The target is an ATPase from the bacterial phylum Armatimonadota, and the chain shown may be only one domain of it. Where does an antibody hold on to such a protein? Here the site combines a helical face, including E132, Q135, Y136, G139, K142 and T143, with nearby loops around G39 to K43 and F90. The face is mixed: acids, lysines, an aromatic ring and glycines with no side chain to grip.

No laboratory measurements stand behind this account: structures and binding outcomes alike are computed predictions.

Target sequence: MEIKIHEIIVELDINQTQQNVWDAMLNRLPEWWPADFVGFPGKGKVKFEPVAGGRLYKETEEGGQLMWGNVVGIYPGEAIEISSIVTPAFGGPSLNFIRMALLGETGGVTKFRLSNTVMGHMSAEGEGSVTEGWQYLFGGLKTYCEAN

The binder is an antibody Fv, numbered sequentially along each chain.

Starting binder, heavy and light chains: VH: QVQLQQSDAELVKPGASVKISCKASGYDKKQFIPHWAKQKPEQGLEWIGYIMPDNPLIKYNEKFKGKATLTADKSSSTAYMQLNSLTSEDSAVYFCKRIADAHWGQGTTLTVSS VL: DIQMTQSPASLSVSVGETVTITCRASENIFGMIAWYQQKQGKSPQLLVYADYLFTDGVPSRFSGSGSGTQYSLKINSLQSEDFGSYYCQHFFFMPGTFGGGTRLEIK

Structure prediction before any mutation:
């Protein structure tokens, strides 16, 4: 069986300046990244270390930790790249490359693009569900930015 | 905090359409993603679908495609569900809810009288 | 759509007993399950999200557990206010289908 590459793209228009969307992505990610997006049972908080090699993870009061991924690149004002491993317990195994990019601002509206490259097996139903999950997550970024 | 207020009960004739509203009020910086559910008397809940206005994206339970149409008005924080070609099988209580909310809307009773 | 199979459909029990309600998902839902309680004539109320208590005032006698496709809601030392209907719902992949429900009645 061959390993396949899947490409998932989600685009949003955010009614906020590119500088402020960038600040939300880089400096305030835990304020909008939903703690319940990836199932690690127990109450917890999202943590984000915005540097190359930094972690994006959830930490529970009981000391449990689940890593979402590691920062691969930070391109100031333009993009954050994250690598991630999805274990079998979470629908994997798969390897993921995630690029959160800002594509420009027109009239106070910033165009955002999430690109997810998935290496592994994924059905069409699974690809659709992952796409909906990204739309939920980054719809949260949009709501956060437009409320602030 | 956030409250979901649904429109009043409806009594309608077969073949008609109805539009049920769900207005969110109160302080909230979270995404408004209304979900809808149907509950017939003394029966379980059926998920109808959800709408993500910001994306936009609309997802329907296959059973309700063609029966239900979901819309939302972000400026008023109000969601709508239109039900078409009503029959007695559509008589039910209809609920709206947000993802992760502890409470639902109060429900809207729809009676389709033959 | 992911289907949720809930059992039992109904259960007659006495105050003080321990009750277990189960839901099976047609696919792995990765712990993303919610449990609701519905009193007659009222809207459903969220009790448990995944395996932790979700709202203020939910008693510790309620607990959720499970992984993969198999999940349970346990009610220890049932109280008179616990009678009603219980539903599971998955939240993974955002389609949100419900289990068929469990009516919990006084024996």
């Amino acid at each position: 069986m061959e390993i396949k590459i899947h490409e998932i793209i989600v685009e949003l228009d955010i009614n906020q300046t590119q500088q402020n969307v960038w600040d939300a992505m880089l400096n305030r990610l835990p304020e909008w990244w939903p703690a319940d997006f990836v199932g690690f049972p127990g109450k917890g908080k999202v943590k984000f270390e915005p540097v190359a090699g930094g972690r994006l993870y959830k930490e529970t009061e009981e000391g449990g930790q689940l890593m979402w991924g590691n920062v691969v690149g930070i391109y100031p004002g333009e993009a954050i790249e994250i690598s991630s491993i999805v274990t079998p317990a979470f629908g994997g195994p798969s390897l993921n490359f995630i690029r959160m990019a800002l594509l420009g601002e027109t009239g106070g509206v910033t165009k955002f693009r999430l690109s997810n490259t998935v290496m592994g097996h994924m059905s069409a139903e699974g690809e659709g569900s992952v796409t909906e999950g990204w739309q939920y997550l980054f719809g949260g970024l949009k709501t956060y930015c437009e409320a602030n | 905090q956030v409250q979901l207020q649904q429109s009043d009960a409806e009594l309608v004739k077969p073949g008609a359409s109805v539009k049920i509203s769900c207005k969110a009020s109160g302080y909230d910086k979270k995404q408004f993603i209304p979900h809808w559910a149907k509950q017939k008397p003394e029966q379980g809940l059926e998920w109808i679908g959800y709408i993500m206005p910001d994306n936009p994206l609309i997802k329907y339970n296959e059973k309700f495609k063609g029966k239900a149409t979901l819309t939302a008005d972000k400026s008023s924080s109000t969601a709508y569900m239109q039900l078409n070609s009503l029959t007695s099988e559509d008589s039910a209580v209809y609920f709206c809810k947000r993802i992760a909310d502890a409470h639902w809307g109060q429900g809207t009773t729809l009676t389709v009288s033959s | 759509d992911i289907q949720m199979t809930q059992s039992p459909a109904s259960l007659s029990v006495s105050v003080g007993e321990t009750v277990t309600i189960t839901c099976r998902a047609s696919e792995n839902i990765f712990g993303m399950i919610a449990w609701y309680q519905q009193k007659q004539g009222k809207s459903p109320q969220l009790l448990v999200y995944a395996d932790y208590l979700f709202t203020d005032g939910v008693p510790s006698r309620f607990s959720g557990s499970g992984s993969g496709t198999q999940y349970s809601l346990k009610i220890n030392s049932l109280q008179s206010e616990d009678f009603g209907s219980y539903y599971c719902q998955h939240f993974f992949f955002m389609p949100g289908t419900f289990g068929g429900g469990t009516r919990l009645e006084i024996k």

How does this first parent sit in the model? Heavy-chain Q31 hydrogen-bonds to the target's Y136 backbone, Y50 to E132, and K59 forms a salt bridge with E132. Heavy-chain D54 reaches K142 and T143, though close to the like-charged E146. On the light chain, F30 packs against F90 and F93 against S129.

Step 1: heavy-chain H1 and H2

What happens with two mutations, Q to S at position 31 in H1 and D to W at position 54 in H2?

Result: the pair comes out far behind in the prediction, and the parent stays. Q31 had bonded to the target's Y136 backbone and D54 had met K142 and T143. The model finds no credible placement for the variant, so its new contacts cannot be read. Swapping an acid for a bulky, uncharged ring beside K142 may be part of the cost.

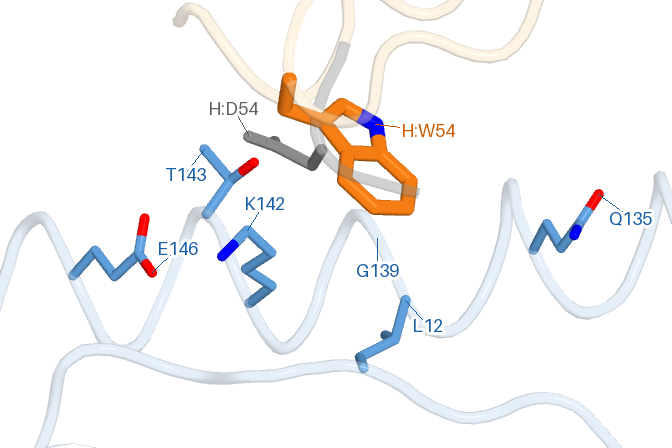
Heavy-chain D to W at position 54, old side chain gray and new one orange, with target residues including Q135, K142 and T143 in blue. Dashes in these pictures mark polar contacts in a single prediction; the text counts only contacts that most of the models share.

Step 2: four positions, both chains

Can the binder take K to L at heavy-chain position 29 (H1), Y to F at heavy-chain 50 (H2), E to V at light-chain 27 (L1) and Y to F at light-chain 52 (L2)?

Result: together they are predicted to be very harmful, and the parent stays. Before, K29 bonded to the target's N148 and Y50 to E132, E27 sat near the like-charged E125, and Y52 only grazed P41 and G42. The variant's pose is unreliable. Phenylalanine lacks the hydroxyl that tyrosine can offer E132, a plausible loss, but the four are not separated.

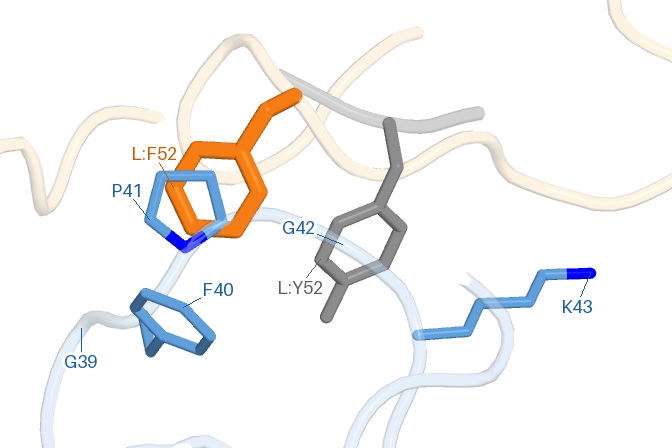
Light-chain Y to F at position 52, laid onto the earlier design's pose, near the target's P41, G42 and K43.

Step 3: H2 with L1 and L2

What if N becomes I at heavy-chain position 55 (H2), while the light chain takes G to N at 31 and M to K at 32 (L1), and T to E at 55 (L2)?

Result: this group comes out ahead in the prediction, so all four mutations enter the parent. Heavy-chain I55 gives up N55's hydrogen bond to the target's Q135 backbone but still packs on Q135. Light-chain K32 now bonds to the backbone of D36, N31 grazes P41, and E55 touches nothing steadily. The pose shifts, and the backbone of light-chain F54 bonds to K43. A positive charge near D36 may help, though no single mutation can claim the gain.

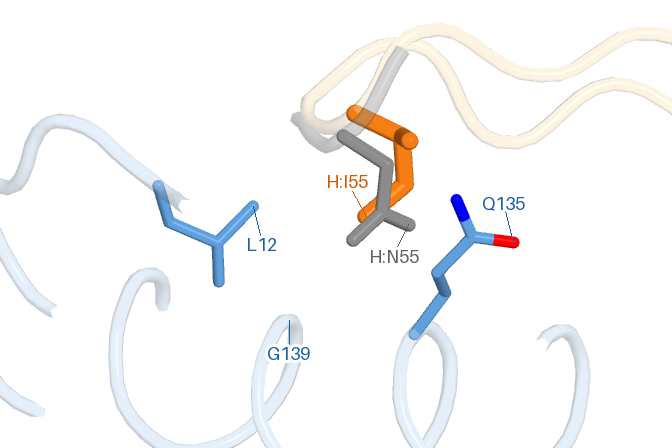
Heavy-chain N to I at position 55, beside the target's L12, Q135 and G139.

Step 4: H1, H3, L1 and L2

Does the new parent accept Q to N at heavy-chain position 31 and I to Y at heavy-chain 99 (H3), with K to A at light-chain 32 and Y to S at light-chain 52?

Result: predicted binding is much weaker, and the parent stays. N31 and Y99 both pack on the target's Y136, but Q31's bond to that residue's backbone is gone. A32 loses the bond to D36, and S52 loses the packing on G42 and K43. The pose shifts, with new contacts from heavy-chain K30 to E31 and from light-chain Y49 and F92 to P41 and G126. Alanine cannot replace lysine's charge or reach, which may contribute.

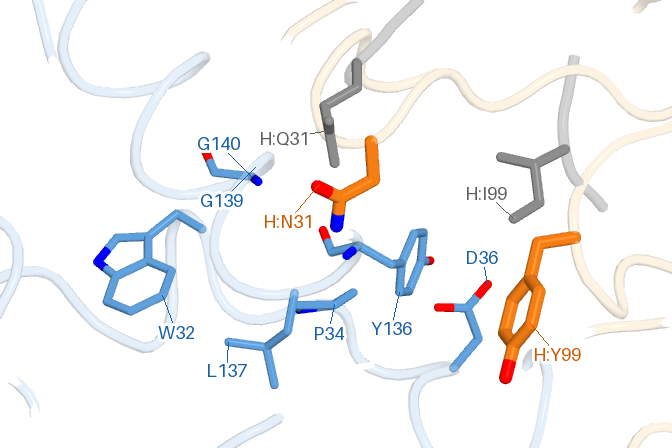
Heavy-chain Q to N at position 31 and I to Y at position 99, around the target's D36, Y136 and G140.

Step 5: heavy-chain loops and L1

What follows from K to L at position 30, L to H at 57 and I to K at 99 on the heavy chain, plus F to Y at light-chain position 30?

Result: the combination is far inferior by the score, and the parent stays. L57 had packed on the target's E132 and light-chain F30 on A89, F90 and G91, while K30 and I99 made only slight contact with T143 and Y136. No dependable pose emerges. Histidine is less greasy than leucine, so lost packing at 57 is one possible factor.

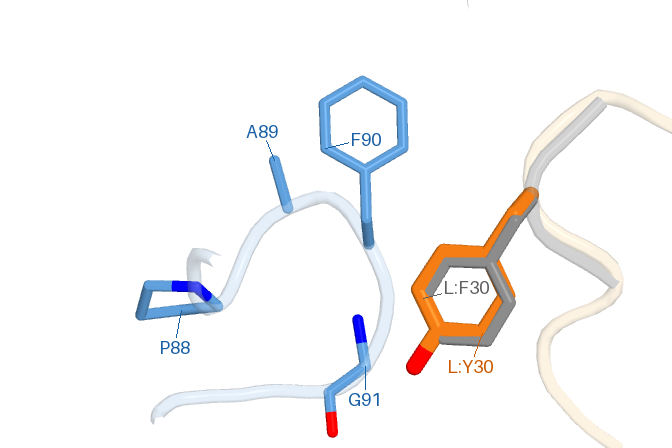
Light-chain F to Y at position 30, laid onto the earlier design's pose, near the target's A89, F90 and G91.

Step 6: H2 and three light-chain loops

How does the parent fare with Y to F at heavy-chain position 50, and F to N at 30, Y to V at 52 and F to Y at 93 on the light chain?

Result: the set is predicted to diminish binding sharply, and the parent stays. The old residues bonded to the target's E132 (Y50), and packed on F90 and its neighbours (F30), G42 and K43 (Y52), and S129 (F93). The model cannot place the variant with confidence. Losing the hydroxyl at 50 may again matter, but this group does not isolate it.

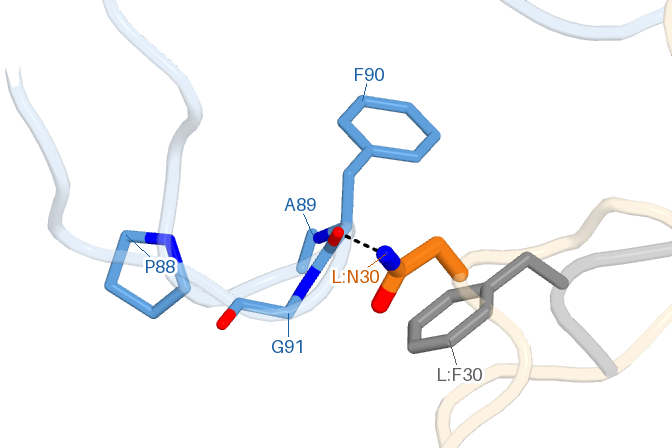
Light-chain F to N at position 30, near the target's P88, A89, F90 and G91.

Step 7: H2, L2 and L3

Is there room for I to Y at heavy-chain position 55, with Y to Q at 52, F to Q at 54 and F to N at 93 on the light chain?

Result: the variant lands far behind in the prediction, and the parent stays. I55 had packed on the target's Q135, Y52 on G42 and K43, and F93 on S129; F54 bonded to K43 through its own backbone. The new arrangement is too uncertain to interpret. Asparagine at 93 gives up a greasy aromatic surface, which may be one cost.

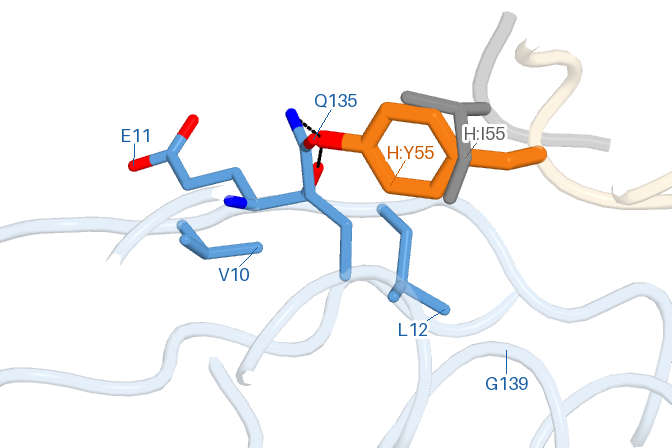
Heavy-chain I to Y at position 55, beside the target's L12, Q135 and G139.

Step 8: two near-neighbour swaps

Can two conservative mutations pass, Q to N at heavy-chain position 31 and M to L at heavy-chain 52 in H2?

Result: even these are predicted to be severely harmful, and the parent stays. Q31 held the target's Y136 backbone and packed on G139 and G140; M52 packed on Y136. No trustworthy pose shows what replaces them. Asparagine carries the same amide on a shorter chain, so reach may matter, but the contacts do not explain so large a fall.

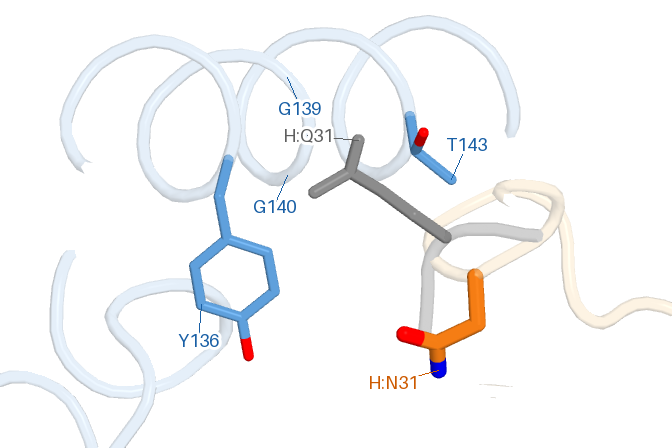
Heavy-chain Q to N at position 31, laid onto the earlier design's pose, near the target's Y136, G139 and G140.

Step 9: light-chain framework and L3

What do Y to E at light-chain position 49, a framework residue, and M to I at 94 in L3 do?

Result: predicted binding is weaker, and the parent stays. Y49 bonded to the target's D36; E49 only grazes it. M94 moves from packing on Y136 to a slight touch at E132, where heavy-chain L57 also loses its packing. Light-chain D56 gains a salt bridge with K43. An acid facing D36 is a likely penalty.

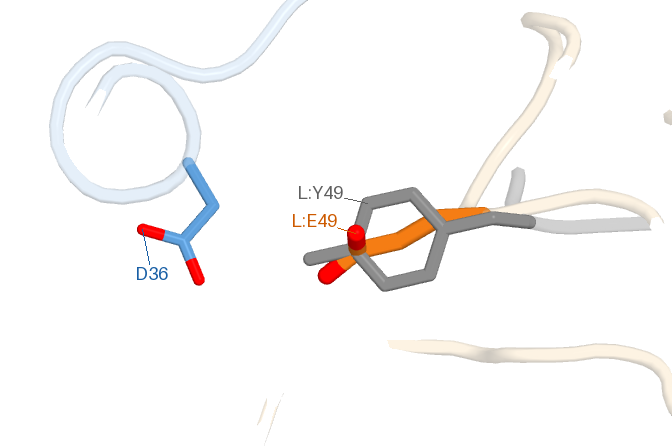
Light-chain Y to E at position 49, facing the target's D36.

Step 10: L2 and L3

Could smaller side chains serve, with Y to N at light-chain position 52 and F to L at light-chain 93?

Result: the two together come out far behind, and the parent stays. Y52 had packed on the target's G42 and K43, and F93 on S129. The variant has no clear pose. Two aromatic rings disappear at once, so lost packing surface is a reasonable inference.

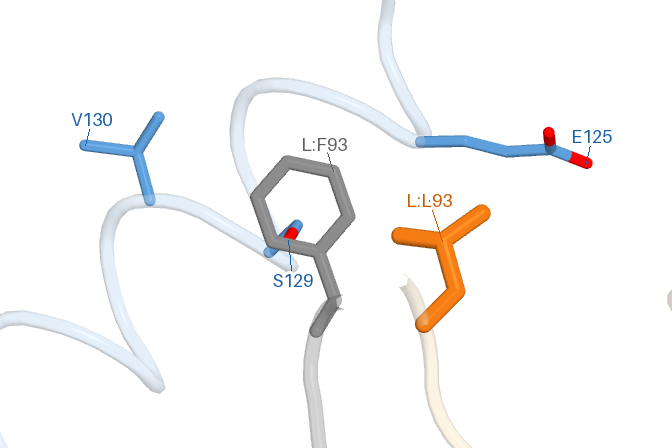
Light-chain F to L at position 93, near the target's E125, S129 and V130.

Step 11: H1 and L2

What if H1 takes K to T at position 30 and Q to N at 31, while L2 takes Y to S at 52 and F to L at 54?

Result: predicted binding falls heavily, and the parent stays. Q31 and Y52 had made the firmer contacts, to the target's Y136 and to G42 and K43; K30 merely brushed T143. F54 bonded to K43 by its backbone, so changing its side chain need not break that bond directly. The model gives no reliable new contacts. Serine's small size at 52 may cost packing.

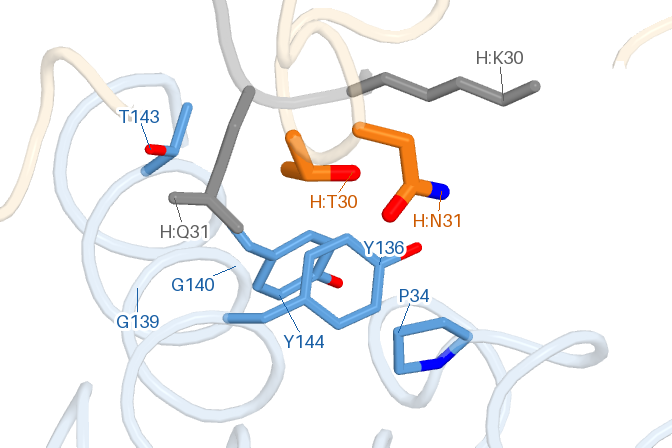
Heavy-chain K to T at position 30 and Q to N at position 31, near the target's Y136, G140 and T143.

Step 12: H2 and L3

Will the site take Y to D at heavy-chain position 50 and F to Y at light-chain 93?

Result: the pair is far inferior by the score, and the parent stays. The binder adopts a different pose: D50 leaves the target's E132 and lies near the like-charged E31, while Y93 moves from S129 to K45 and K47. Putting an acid where E132 was the partner probably invites repulsion.

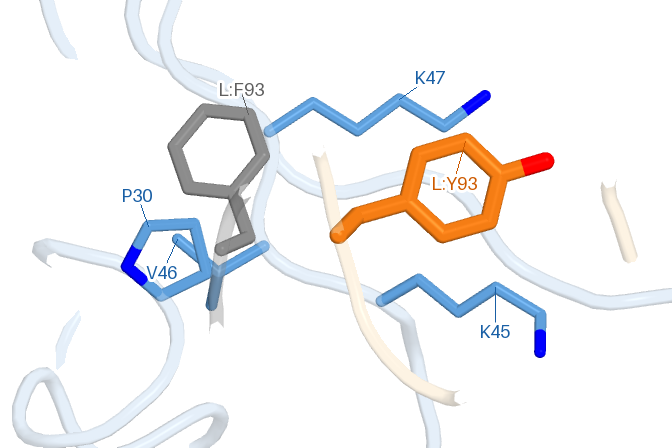
Light-chain F to Y at position 93, with the old binder laid onto the new pose, near the target's K45 and K47.

Step 13: H3 and L1

What do I to S at heavy-chain position 99 and F to P at light-chain 30 bring?

Result: together they are predicted to be helpful, and both join the parent. I99 had only grazed the target's Y136, and S99 makes no steady contact. P30 keeps a slight touch on F90 where F30 had packed. Light-chain F93 now packs on G133 and Y136, although the F54 backbone bond to K43 is lost. The smaller proline may let F93 settle better, but the two mutations are not separated.

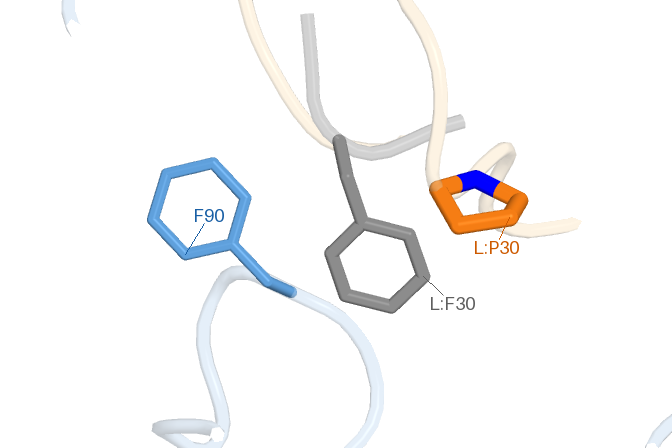
Light-chain F to P at position 30, with the old binder laid onto the new pose, near the target's F90.

Step 14: H1, H2 and L3

Can this parent absorb Q to S at 31, L to E at 57 and K to H at 59 on the heavy chain, plus M to E at light-chain 94?

Result: it comes out far behind, and the parent stays. Q31 had held the target's Y136 backbone, L57 and K59 both met E132, and M94 packed on S129. The variant's pose cannot be trusted. A new acid near E132, with the lysine removed, plausibly turns attraction into repulsion.

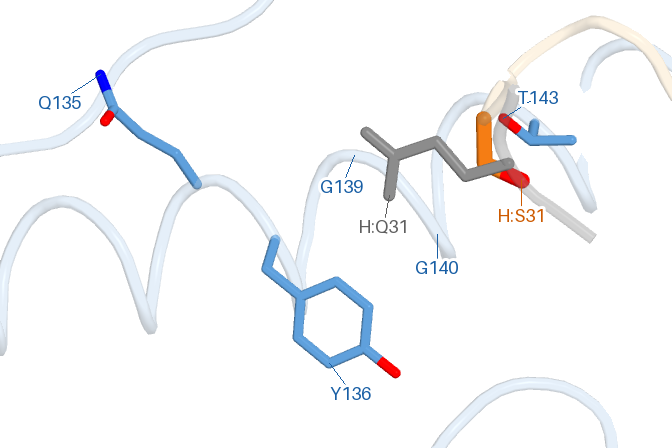
Heavy-chain Q to S at position 31, laid onto the earlier design's pose, near the target's Q135, Y136 and G139.

Step 15: H3, and L1 revisited

What if light-chain position 30 goes back from P to F, with A to S at heavy-chain position 100?

Result: predicted binding is weaker, and the parent stays. F30 regains its packing on the target's A89, F90 and G91, and S100 lightly touches D36 and Y136. But light-chain F93 loses G133 and Y136. The ring's packing at F90 seems not to repay that loss, though S100 shares the result.

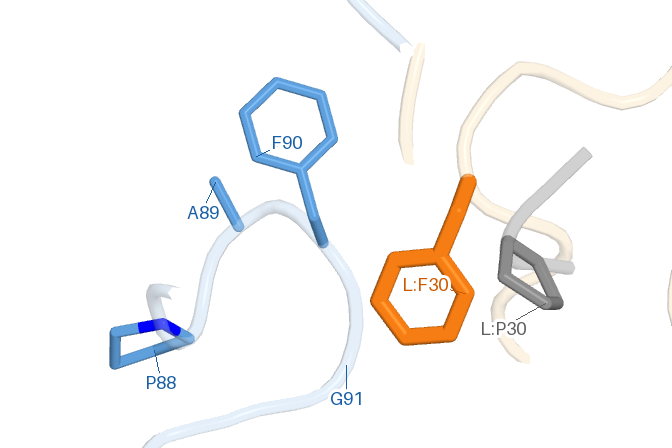
Light-chain P to F at position 30, with the old binder laid onto the new pose, near the target's A89, F90 and G91.

Step 16: H2 and the light chain

How much trimming is tolerable: L to V at heavy-chain position 57, with Y to E at 49, Y to S at 52 and F to L at 93 on the light chain?

Result: the group is predicted to be very harmful, and the parent stays. V57 slips from the target's E132 to a light touch on Q135. E49 leaves D36 for P41, S52 barely meets G42, and L93 trades F37, E132, G133 and Y136 for faint contact with G126 and S129. The pose shifts, too. Smaller side chains offering less packing surface fit this picture.

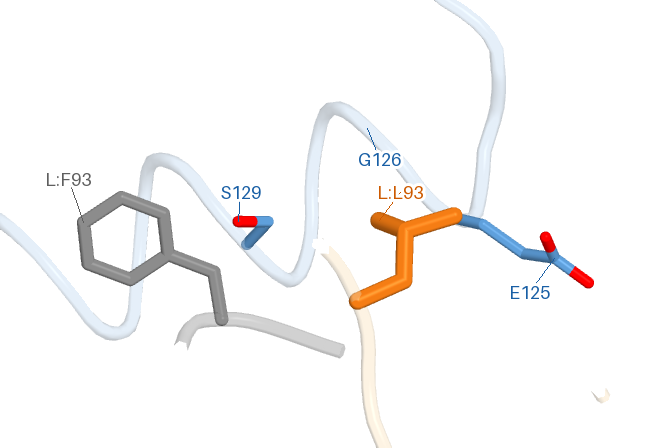
Light-chain F to L at position 93, with the old binder laid onto the new pose, near the target's E125, G126 and S129.

Step 17: H1 and H2

Would Q to N at heavy-chain position 31 work alongside L to K at heavy-chain 57?

Result: the pair comes out behind in the prediction, and the parent stays. Yet N31 bonds to the backbones of the target's Y136 and G140, and K57 gains a salt bridge with E132 and a bond to Q135. Light-chain Y52 also packs on P41, while heavy-chain M52 loses Y136. The added polar contacts may not repay the lost greasy packing.

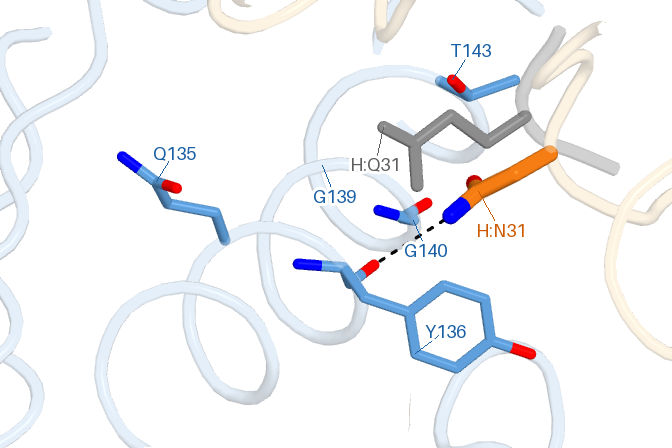
Heavy-chain Q to N at position 31, near the target's Y136, G139 and G140.

The overall best is the parent from step 13, carrying the mutations of steps 3 and 13. It is predicted to be far superior to the start, with moderate confidence in its interface.

Final binder, heavy and light chains: VH: QVQLQQSDAELVKPGASVKISCKASGYDKKQFIPHWAKQKPEQGLEWIGYIMPDIPLIKYNEKFKGKATLTADKSSSTAYMQLNSLTSEDSAVYFCKRSADAHWGQGTTLTVSS VL: DIQMTQSPASLSVSVGETVTITCRASENIPNKIAWYQQKQGKSPQLLVYADYLFEDGVPSRFSGSGSGTQYSLKINSLQSEDFGSYYCQHFFFMPGTFGGGTRLEIK

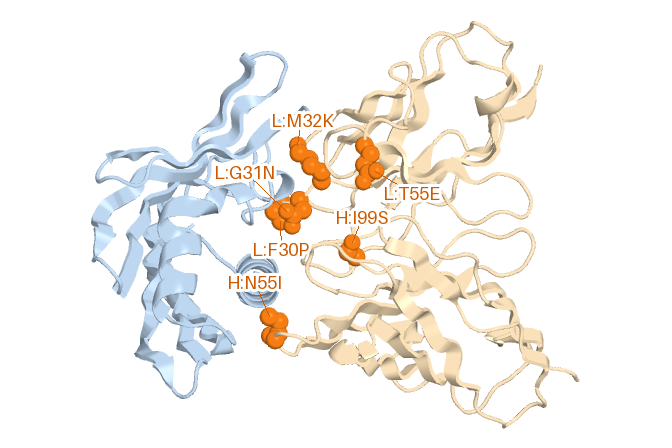
The whole final complex, target pale blue and binder pale orange, with side chains that differ from the start as orange spheres.

What does this target want from a binder? The predictions favor a heavy chain that keeps Q31 at the Y136 backbone, since both S and N lose there, always in company. They favor tyrosine at 50 and lysine at 59 for E132, with greasy L57 beside them: H, E, V and K all sit in losing groups. M52 and D54 also look worth keeping, on one test each. Isoleucine at 55 belongs to a winning group, and tyrosine there to a losing one.

On the light chain, aromatic residues look valuable at 49, facing D36, at 52, over G42 and K43, and at 93, against the helix around Y136. No replacement at these positions appears in a winning group. Lysine at 32 seems to suit D36, and methionine at 94 is better left alone. Proline at 30 and serine at heavy-chain 99 are favored as a pair, so their separate worth stays open.

What should a designer avoid? Extra acids near E132 or D36, and trimming of the packing side chains. Nor should a new salt bridge be taken as proof of gain: K57 makes one, and its group still falls behind.